A binder for this site on an EthD family reductase from Sphingomonas has to deal with two kinds of chemistry at once. Charged side chains on a helical surface want partners to replace the water around them, while right beside them lies a largely greasy pocket between helices and strands. The binder here is a nanobody of 117 residues.

Target: MITVTITYPNVEGATFDWGYYQRVHLPMVGQKLSPFGLTMASVFRGVDTAGGGKPQFIAMCLLTFADEQSGRNAMESEGAGELGKDVAKFTNIQPVVQFNKPID

Starting nanobody: DVQLVESGGGVVQPGGSLRLSCVASGYSVSYFIMGWYRQAPGKEREKVAHIGLSGSTYYADSAKGRFTISRDESKNTVYLQMNSLRPEDTAAYYCRARPIFSGVEYWGQGTLVTVSS

A model of the two together, with the target as the first chain:
Amino acid sequence: MITVTITYPNVEGATFDWGYYQRVHLPMVGQKLSPFGLTMASVFRGVDTAGGGKPQFIAMCLLTFADEQSGRNAMESEGAGELGKDVAKFTNIQPVVQFNKPID
Amino acid sequence: DVQLVESGGGVVQPGGSLRLSCVASGYSVSYFIMGWYRQAPGKEREKVAHIGLSGSTYYADSAKGRFTISRDESKNTVYLQMNSLRPEDTAAYYCRARPIFSGVEYWGQGTLVTVSS
């Protein structure tokens, strides 16, 4: 199992169109990546820090795949390229993409 | 800024072999999905092969069994070994680099391969 995190840092001047993200981008994520064994997707809106300050991330998307190779294939696919291209439609933030494994 | 420079093209007889090289500058080739494309006169550019960040490879049907894509990170270079060349392989060959999860892509200037009897 592998979880891919796509995070949107709350940089100065950040804009984020939640409407487009939810209605257009996220369905496209499912469409393009489900053929690669996507088993779970969780998406979070940043609220604040523990100290009450601005969130460090505007949004976080967690995509879990059945195994490491499936997650890597998904993210290297032409469909993932189309998803990356679509980011400019809803945000000026450069997303950070990271591969993560369970610690056990 | 990424720059890609192809080399290794030339004139070869049918059945011959060539090795194309694509040297990258600005960033490591391991940060990109690296690919080879070709365009024959009067035709659209088509994918020949690619190598992903993890080293996984893809080949178009026309290239399977004859061509091998590989990567040498120490030289920041991607290769296309082309064996059993046919006249139909005559084209300009282009190197492409694309970051994961991105609409950005970089192209080289191309290197000409001519297969003629």
């Amino acid at each position: 199992m592998i979880t891919v995190t796509i995070t949107y840092p709350n940089v100065e001047g950040a804009t984020f169109d939640w409407g487009y993200y939810q209605r257009v981008h996220l369905p496209m994520v499912g469409q393009k990546l489900s053929p690669f064994g996507l088993t779970m997707a969780s998406v979070f809106r940043g609220v604040d820090t523990a100290g009450g300050g601005k969130p460090q991330f505007i949004a976080m998307c967690l995509l879990t795949f059945a195994d490491e190779q499936s997650g890597r294939n998904a993210m290297e696919s032409e469909g993932a390229g189309e998803l990356g291209k679509d980011v400019a439609k809803f945000t000026n933030i450069q997303p950070v993409v990271q591969f993560n494994k369970p610690i056990d | 800024d990424v720059q890609l420079v192809e080399s290794g093209g030339g004139v070869v007889q049918p059945g011959g072999s060539l090795r194309l090289s694509c040297v990258a500058s600005g960033y490591s080739v391991s940060y990109f999905i690296m690919g080879w494309y070709r365009q024959a006169p009067g035709k659209e550019r088509e994918k020949v092969a690619h190598i992903g960040l993890s080293g996984s490879t893809y080949y178009a049907d026309s290239a399977k069994g004859r061509f091998t894509i590989s990567r040498d990170e120490s030289k920041n270079t991607v290769y296309l070994q082309m064996n059993s060349l046919r006249p139909e392989d005559t084209a300009a060959y282009y190197c492409r680099a694309r970051p994961i999860f991105s609409g950005v892509e970089y192209w080289g200037q191309g290197t000409l391969v001519t297969v003629s009897s």

Numbering runs sequentially along each chain, with no antibody scheme. Nothing here is measured in a lab: all structures and outcomes come from computer prediction.

At the start, the binder's K47, R96 and R98 form salt bridges with target E78, its I33 and L53 lean on target E76, and its F101 sits in the pocket. Each variant is compared with the baseline, the best design up to that point.

## Variant 1: CDR3

When F101->I/G103->K is introduced into the starting design, predicted binding is greatly weakened. Binder F101 touches target I6, M75, L83, G84, V87, P95 and V97, while binder G103 just brushes the helix alongside. The variant cannot be placed reliably. Losing the ring and adding a long charged chain could each hurt.

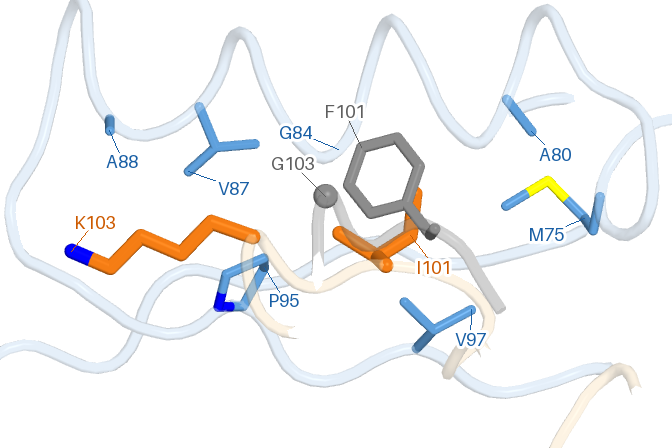
F101->I/G103->K near target M75, G84, V87 and V97, with old side chains gray, new ones orange and target residues blue. Each close-up shows one of several predicted models, with close polar atoms joined by dashes; the discussion ignores those that don't recur across predictions.

## Variant 2: position 98

For R98->K, the predicted result is a large loss relative to the baseline. The CDR3 arginine forms a salt bridge with target E78, and with lysine the complex becomes uncertain. Both are positive, so arginine's reach or its flat, hydrogen-bonding tip probably matters too.

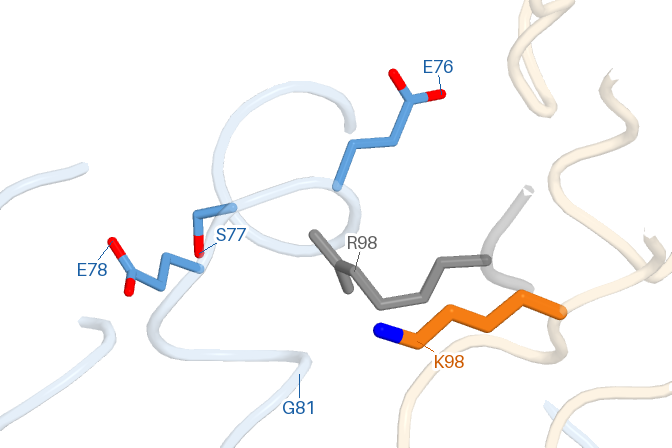
R98->K beside target E76, S77 and E78.

## Variant 3: position 99

The computed affinity of P99->R is higher than the baseline's, and the swap is kept. Neither residue makes lasting contact with the target. Elsewhere, the binder's Y37 gains a hydrogen bond to target E78, its K47 settles against that glutamate, and its R98 bonds to the backbone of target S77. Removing a rigid proline may let CDR3 seat differently.

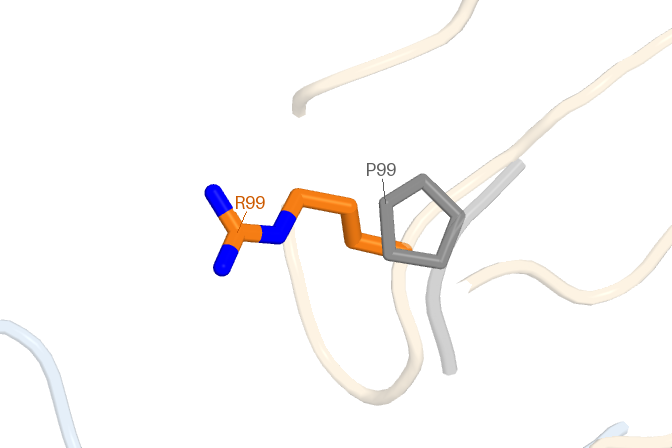
P99->R, with no target residue close enough to draw.

## Variant 4: CDR2 and CDR3

Introducing G52->N/F101->Q/G103->K sharply weakens modelled binding, and no dependable complex emerges. Both binder glycines only skim the target, at E76 and at G84 and K85 respectively. Polar glutamine seems a poor substitute for phenylalanine in a greasy pocket, though the three effects cannot be separated.

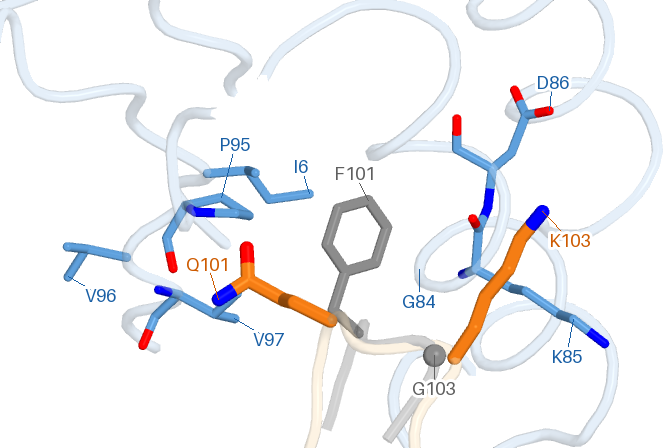
F101->Q/G103->K, laid onto the baseline's pose, near target I6, G84, K85 and V97.

## Variant 5: position 100

With I100->T, the prediction is a loss relative to the baseline. The binder's isoleucine rests against target M75 and F99, whereas threonine makes a hydrogen bond to the M75 backbone. In this version of CDR3, that bond apparently does not repay the lost hydrophobic contact.

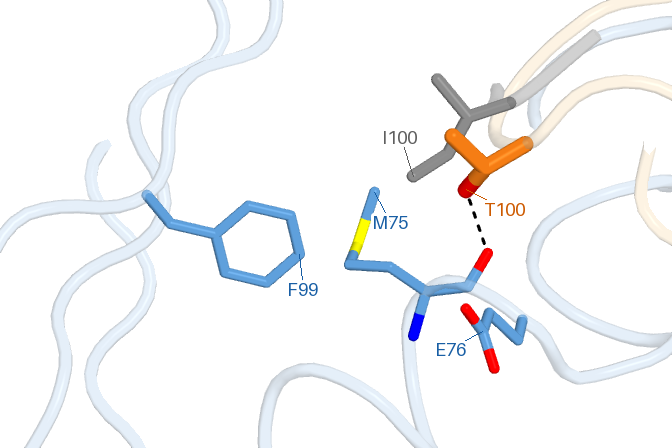
I100->T beside target M75, E76 and F99.

## Variant 6: CDR1 and CDR2

The expected affinity of I33->R/S54->G is far lower, and its placement is unreliable. Binder I33 lies against target E76, and binder S54 grazes target R72. An arginine near a glutamate sounds attractive, but it may not fit where isoleucine does. The glycine could also contribute.

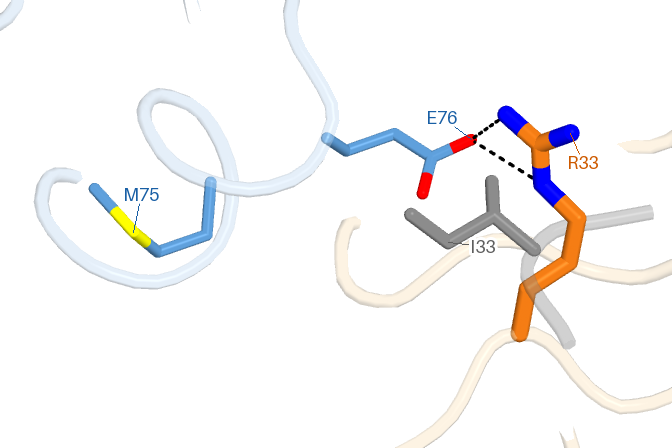
I33->R beside target M75 and E76.

## Variant 7: CDR2 and CDR3

When S56->A/R98->Y enters the baseline, predicted binding falls steeply, leaving no trustworthy pose. Binder S56 now only brushes target Q69, but binder R98 hydrogen-bonds to the backbone of target E76 and S77. Tyrosine offers neither arginine's charge nor its several donors, making it the likelier cause.

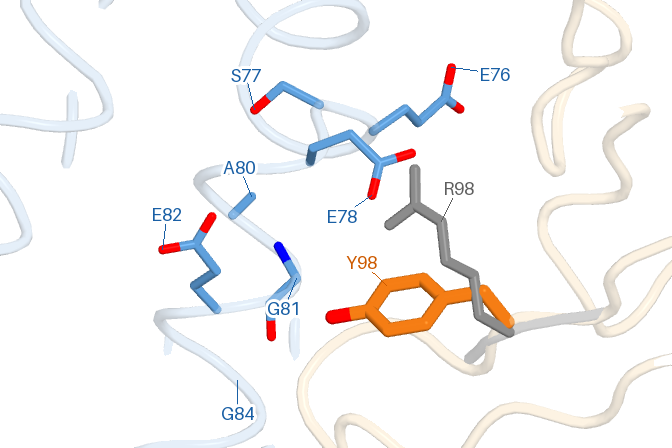
R98->Y, laid onto the baseline's pose, near target E76, S77, E78 and G81.

## Variant 8: CDR2 and CDR3

For G52->S/S54->D/S102->M, the computed result is a heavy loss. All three original residues touch the target lightly: G52 at E76, S54 at R72, and S102 at G81, G84 and K85. Every replacement is larger, so crowding is possible, but the complex is too uncertain to locate the problem.

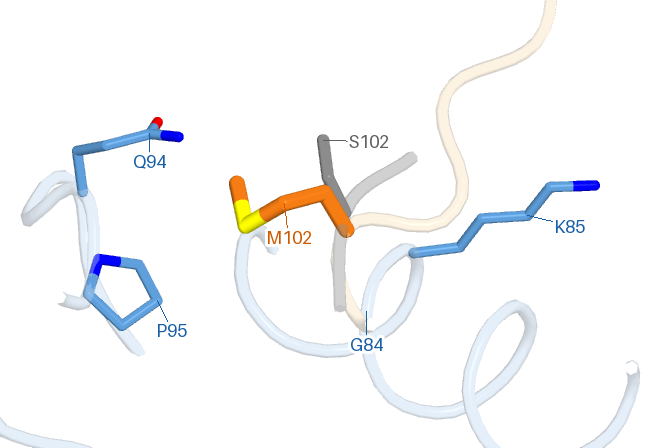
S102->M near target G84, K85, Q94 and P95.

## Variant 9: CDR2

The S54->R/S56->G variant has a higher predicted affinity and becomes the baseline. Where serine grazed target R72, the binder's R54 lies along it and reaches target E68 for a salt bridge. Arginines can stack despite their like charges, especially with an acid nearby. Binder G56 gives up a faint contact with target Q69. The bridge is a plausible source of the gain, although neither swap is tested alone.

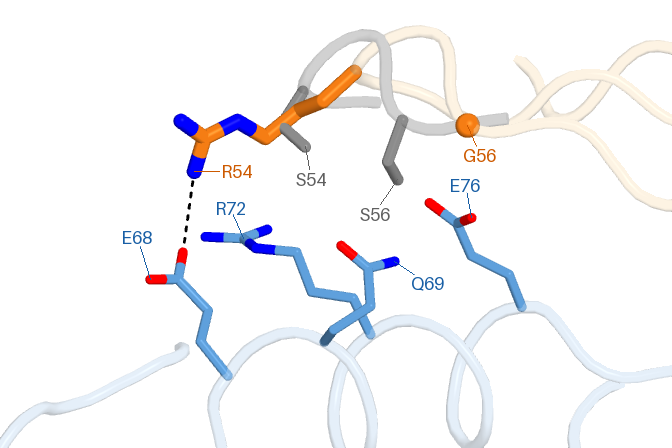
S54->R/S56->G near target E68, Q69, R72 and E76.

## Variant 10: position 52

Adding G52->S weakens modelled binding. Serine, like glycine, hardly meets target E76, but its surroundings change. The binder's L53 and I100 gain contact with E76 and its Y58 bonds to target N73, while its Y37 and K47 lose packing against target E78 and the K47 salt bridge disappears. Even a small side chain here seems to shift the binder at E78's expense.

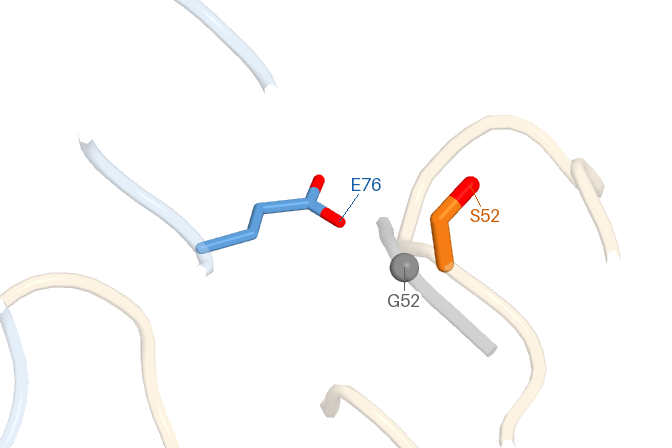
G52->S beside target E76.

## Variant 11: position 102

For S102->E, the prediction is a large loss against the baseline. The binder's serine skims target G81, G84 and K85, and glutamate skims G84, K85 and Q94 without forming a salt bridge to the lysine. An unpaired charge may be costly here, but such light contacts do not explain the size of the drop.

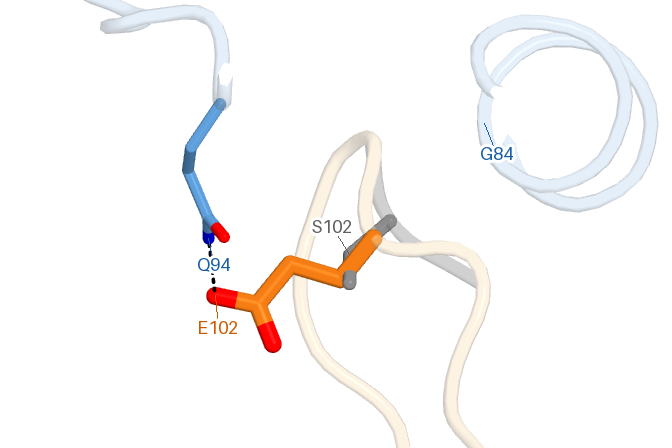
S102->E near target G84 and Q94.

## Variant 12: position 33

The computed affinity of I33->N is much lower, with no convincing placement on the target. The binder's isoleucine rests on target E76, and asparagine is similar in size but polar. Together with the earlier arginine variant, this suggests that the position needs a nonpolar surface, even beside a glutamate.

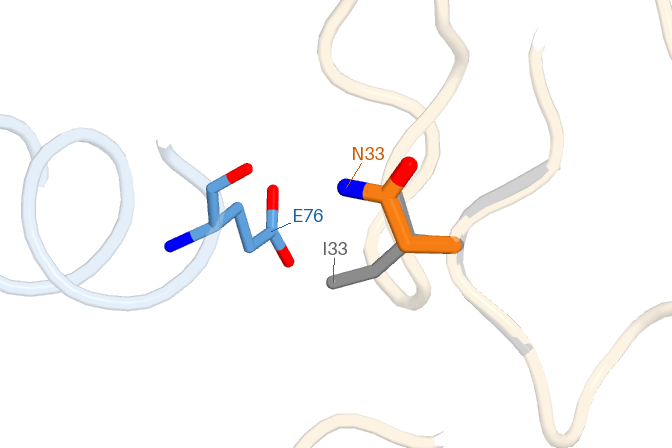
I33->N, laid onto the baseline's pose, beside target E76.

## Variant 13: position 101

When F101->Y is introduced, predicted binding improves, and the swap is carried forward. Tyrosine keeps the ring's pocket contacts except target P95, and it also touches and hydrogen-bonds to target H25. A buried hydroxyl is usually expensive without a partner, and the histidine appears to supply one. Nearby, binder I100 reaches target V97, and binder G103 gains a backbone hydrogen bond with target G84.

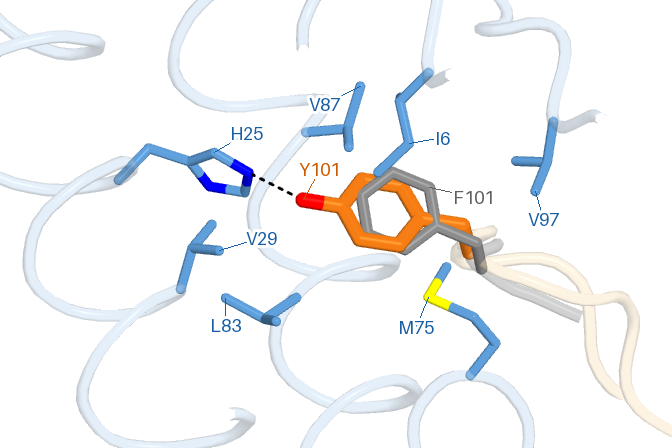
F101->Y among target I6, H25, M75, L83, V87 and V97.

## Variant 14: CDR3

For I100->T/G103->A/V104->T, the modelled result is a gain, and all three swaps join the baseline. Binder T100 touches target M75 and bonds to its backbone, giving up isoleucine's contacts with target V97 and F99. Binder A103 rests against target K85, replacing glycine's backbone bond to target G84. Position 104 stays clear of the target, and binder L53 loses its backbone bond to target E76.

I100->T alone lowered predicted binding on an earlier baseline. Either the other swaps outweigh its cost, or threonine suits the changed loop better.

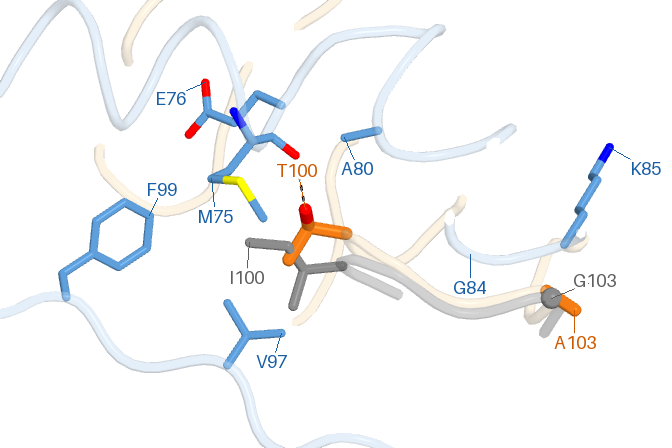
I100->T/G103->A near target M75, G84, K85, V97 and F99.

## Variant 15: position 101

The expected affinity of Y101->F is lower than the baseline's. Phenylalanine still fills the pocket and picks up target G84 and P95, but the link to target H25 is gone. At target E76, binder L53 regains its backbone bond and binder H50 loses contact. Tyrosine has now beaten phenylalanine in two backgrounds, which supports a role for its hydroxyl.

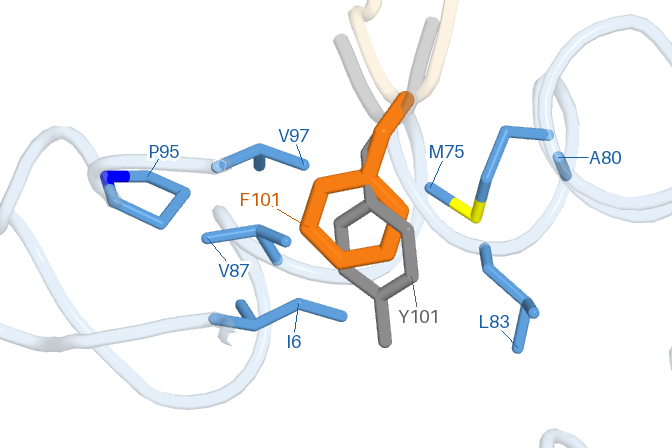
Y101->F among target I6, M75, L83, V87, P95 and V97.

## Variant 16: position 98

Introducing R98->K into this later baseline greatly weakens predicted binding. Lysine keeps the salt bridge with target E78 and the backbone bond to target E76, but misses the one to S77. Binder H50 gains a hydrogen bond to E76, while binder Y101 slips off target V97. Arginine's broad tip can serve several acceptors at once, which likely explains why charge alone falls short.

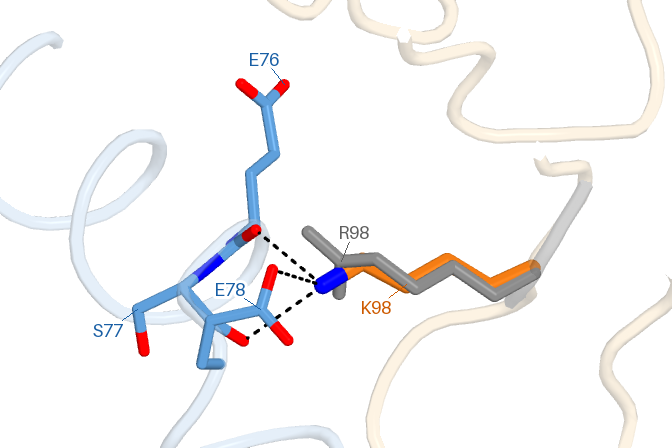
R98->K beside target E76, S77 and E78.

## Variant 17: position 101

With Y101->L, the computed outcome is a large loss. Leucine reaches target I6, M75, L83 and V97 but loses H25 and V87, and binder L53's restored backbone bond to target E76 does not compensate. Since phenylalanine costs less, the pocket seems to reward the size and shape of an aromatic ring, beyond simple greasiness.

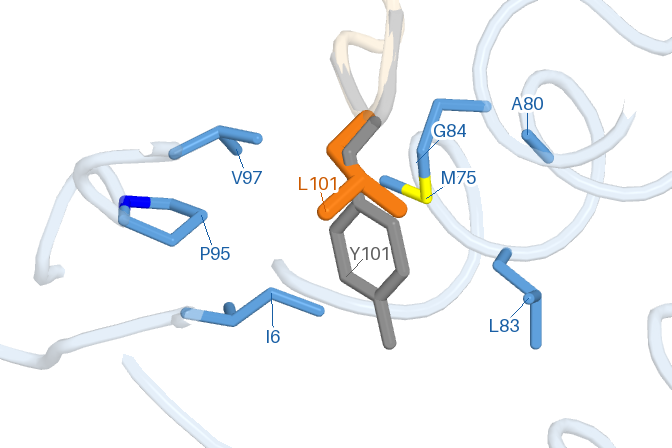
Y101->L among target I6, M75, L83 and V97.

## Variant 18: CDR3

The predicted affinity of R96->K/A103->F is far lower. Compared with alanine, binder F103 spreads beyond target K85 to V87, A88, I93 and Q94, and bonds to the G84 backbone. Smaller gains appear elsewhere, but binder positions 96 and 98 both lose their salt bridges with target E78. Binder T100 also loses its bond to target M75, and binder Y101 its contact with target V97. Whichever swap is responsible, the new surface seems a poor trade for those anchors.

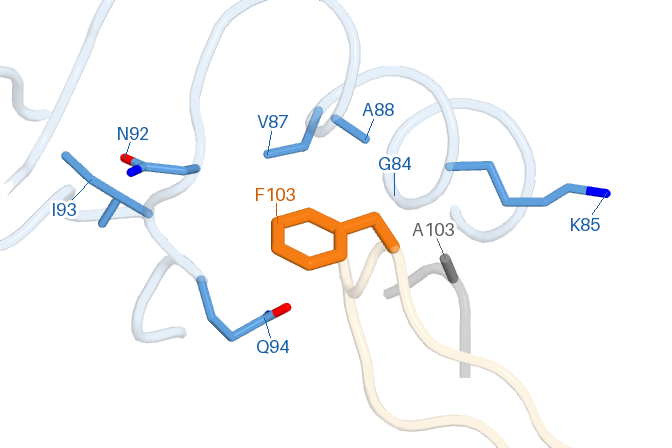
A103->F near target G84, K85, V87, A88, I93 and Q94.

## What this target wants

The best design overall is variant 14, carrying S54->R/S56->G/P99->R/I100->T/F101->Y/G103->A/V104->T. Its interface is modelled with confidence, and its predicted binding is far better than the starting design's.

Final nanobody: DVQLVESGGGVVQPGGSLRLSCVASGYSVSYFIMGWYRQAPGKEREKVAHIGLRGGTYYADSAKGRFTISRDESKNTVYLQMNSLRPEDTAAYYCRARRTYSATEYWGQGTLVTVSS

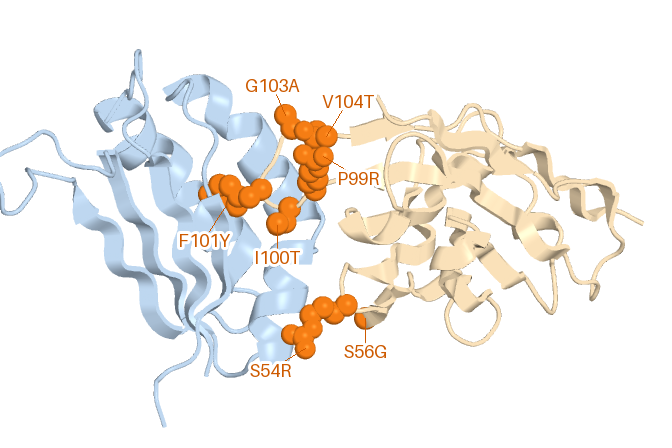
The final complex, with the target pale blue, the binder pale orange and side chains that differ from the start as orange spheres.

The predictions favor two anchors. One is an aromatic ring at binder position 101, filling the pocket of target I6, M75, L83, V87 and V97, preferably a tyrosine that can bond to H25. The other is a cluster around target E78, made of the binder's Y37, K47, R96 and R98. Position 98 calls for arginine in particular, which also holds the neighboring target backbone.

Around these anchors, the favored binder keeps nonpolar I33 and tiny G52 against target E76, and has arginine rather than proline at 99. Its R54 pairs with target E68, its T100 bonds to target M75, and its A103 and E105 meet target K85, though none of these four is shown to help on its own.

The predictions argue against lysine at binder position 98, a nonaromatic residue at 101, a polar one at 33, glutamate at 102 and even serine at 52. Bulky residues at 103 look risky too, although they appear only in combinations. Above all, the models discourage adding contacts at the edge of the site at the cost of the grip on target E78 or the fit in the pocket.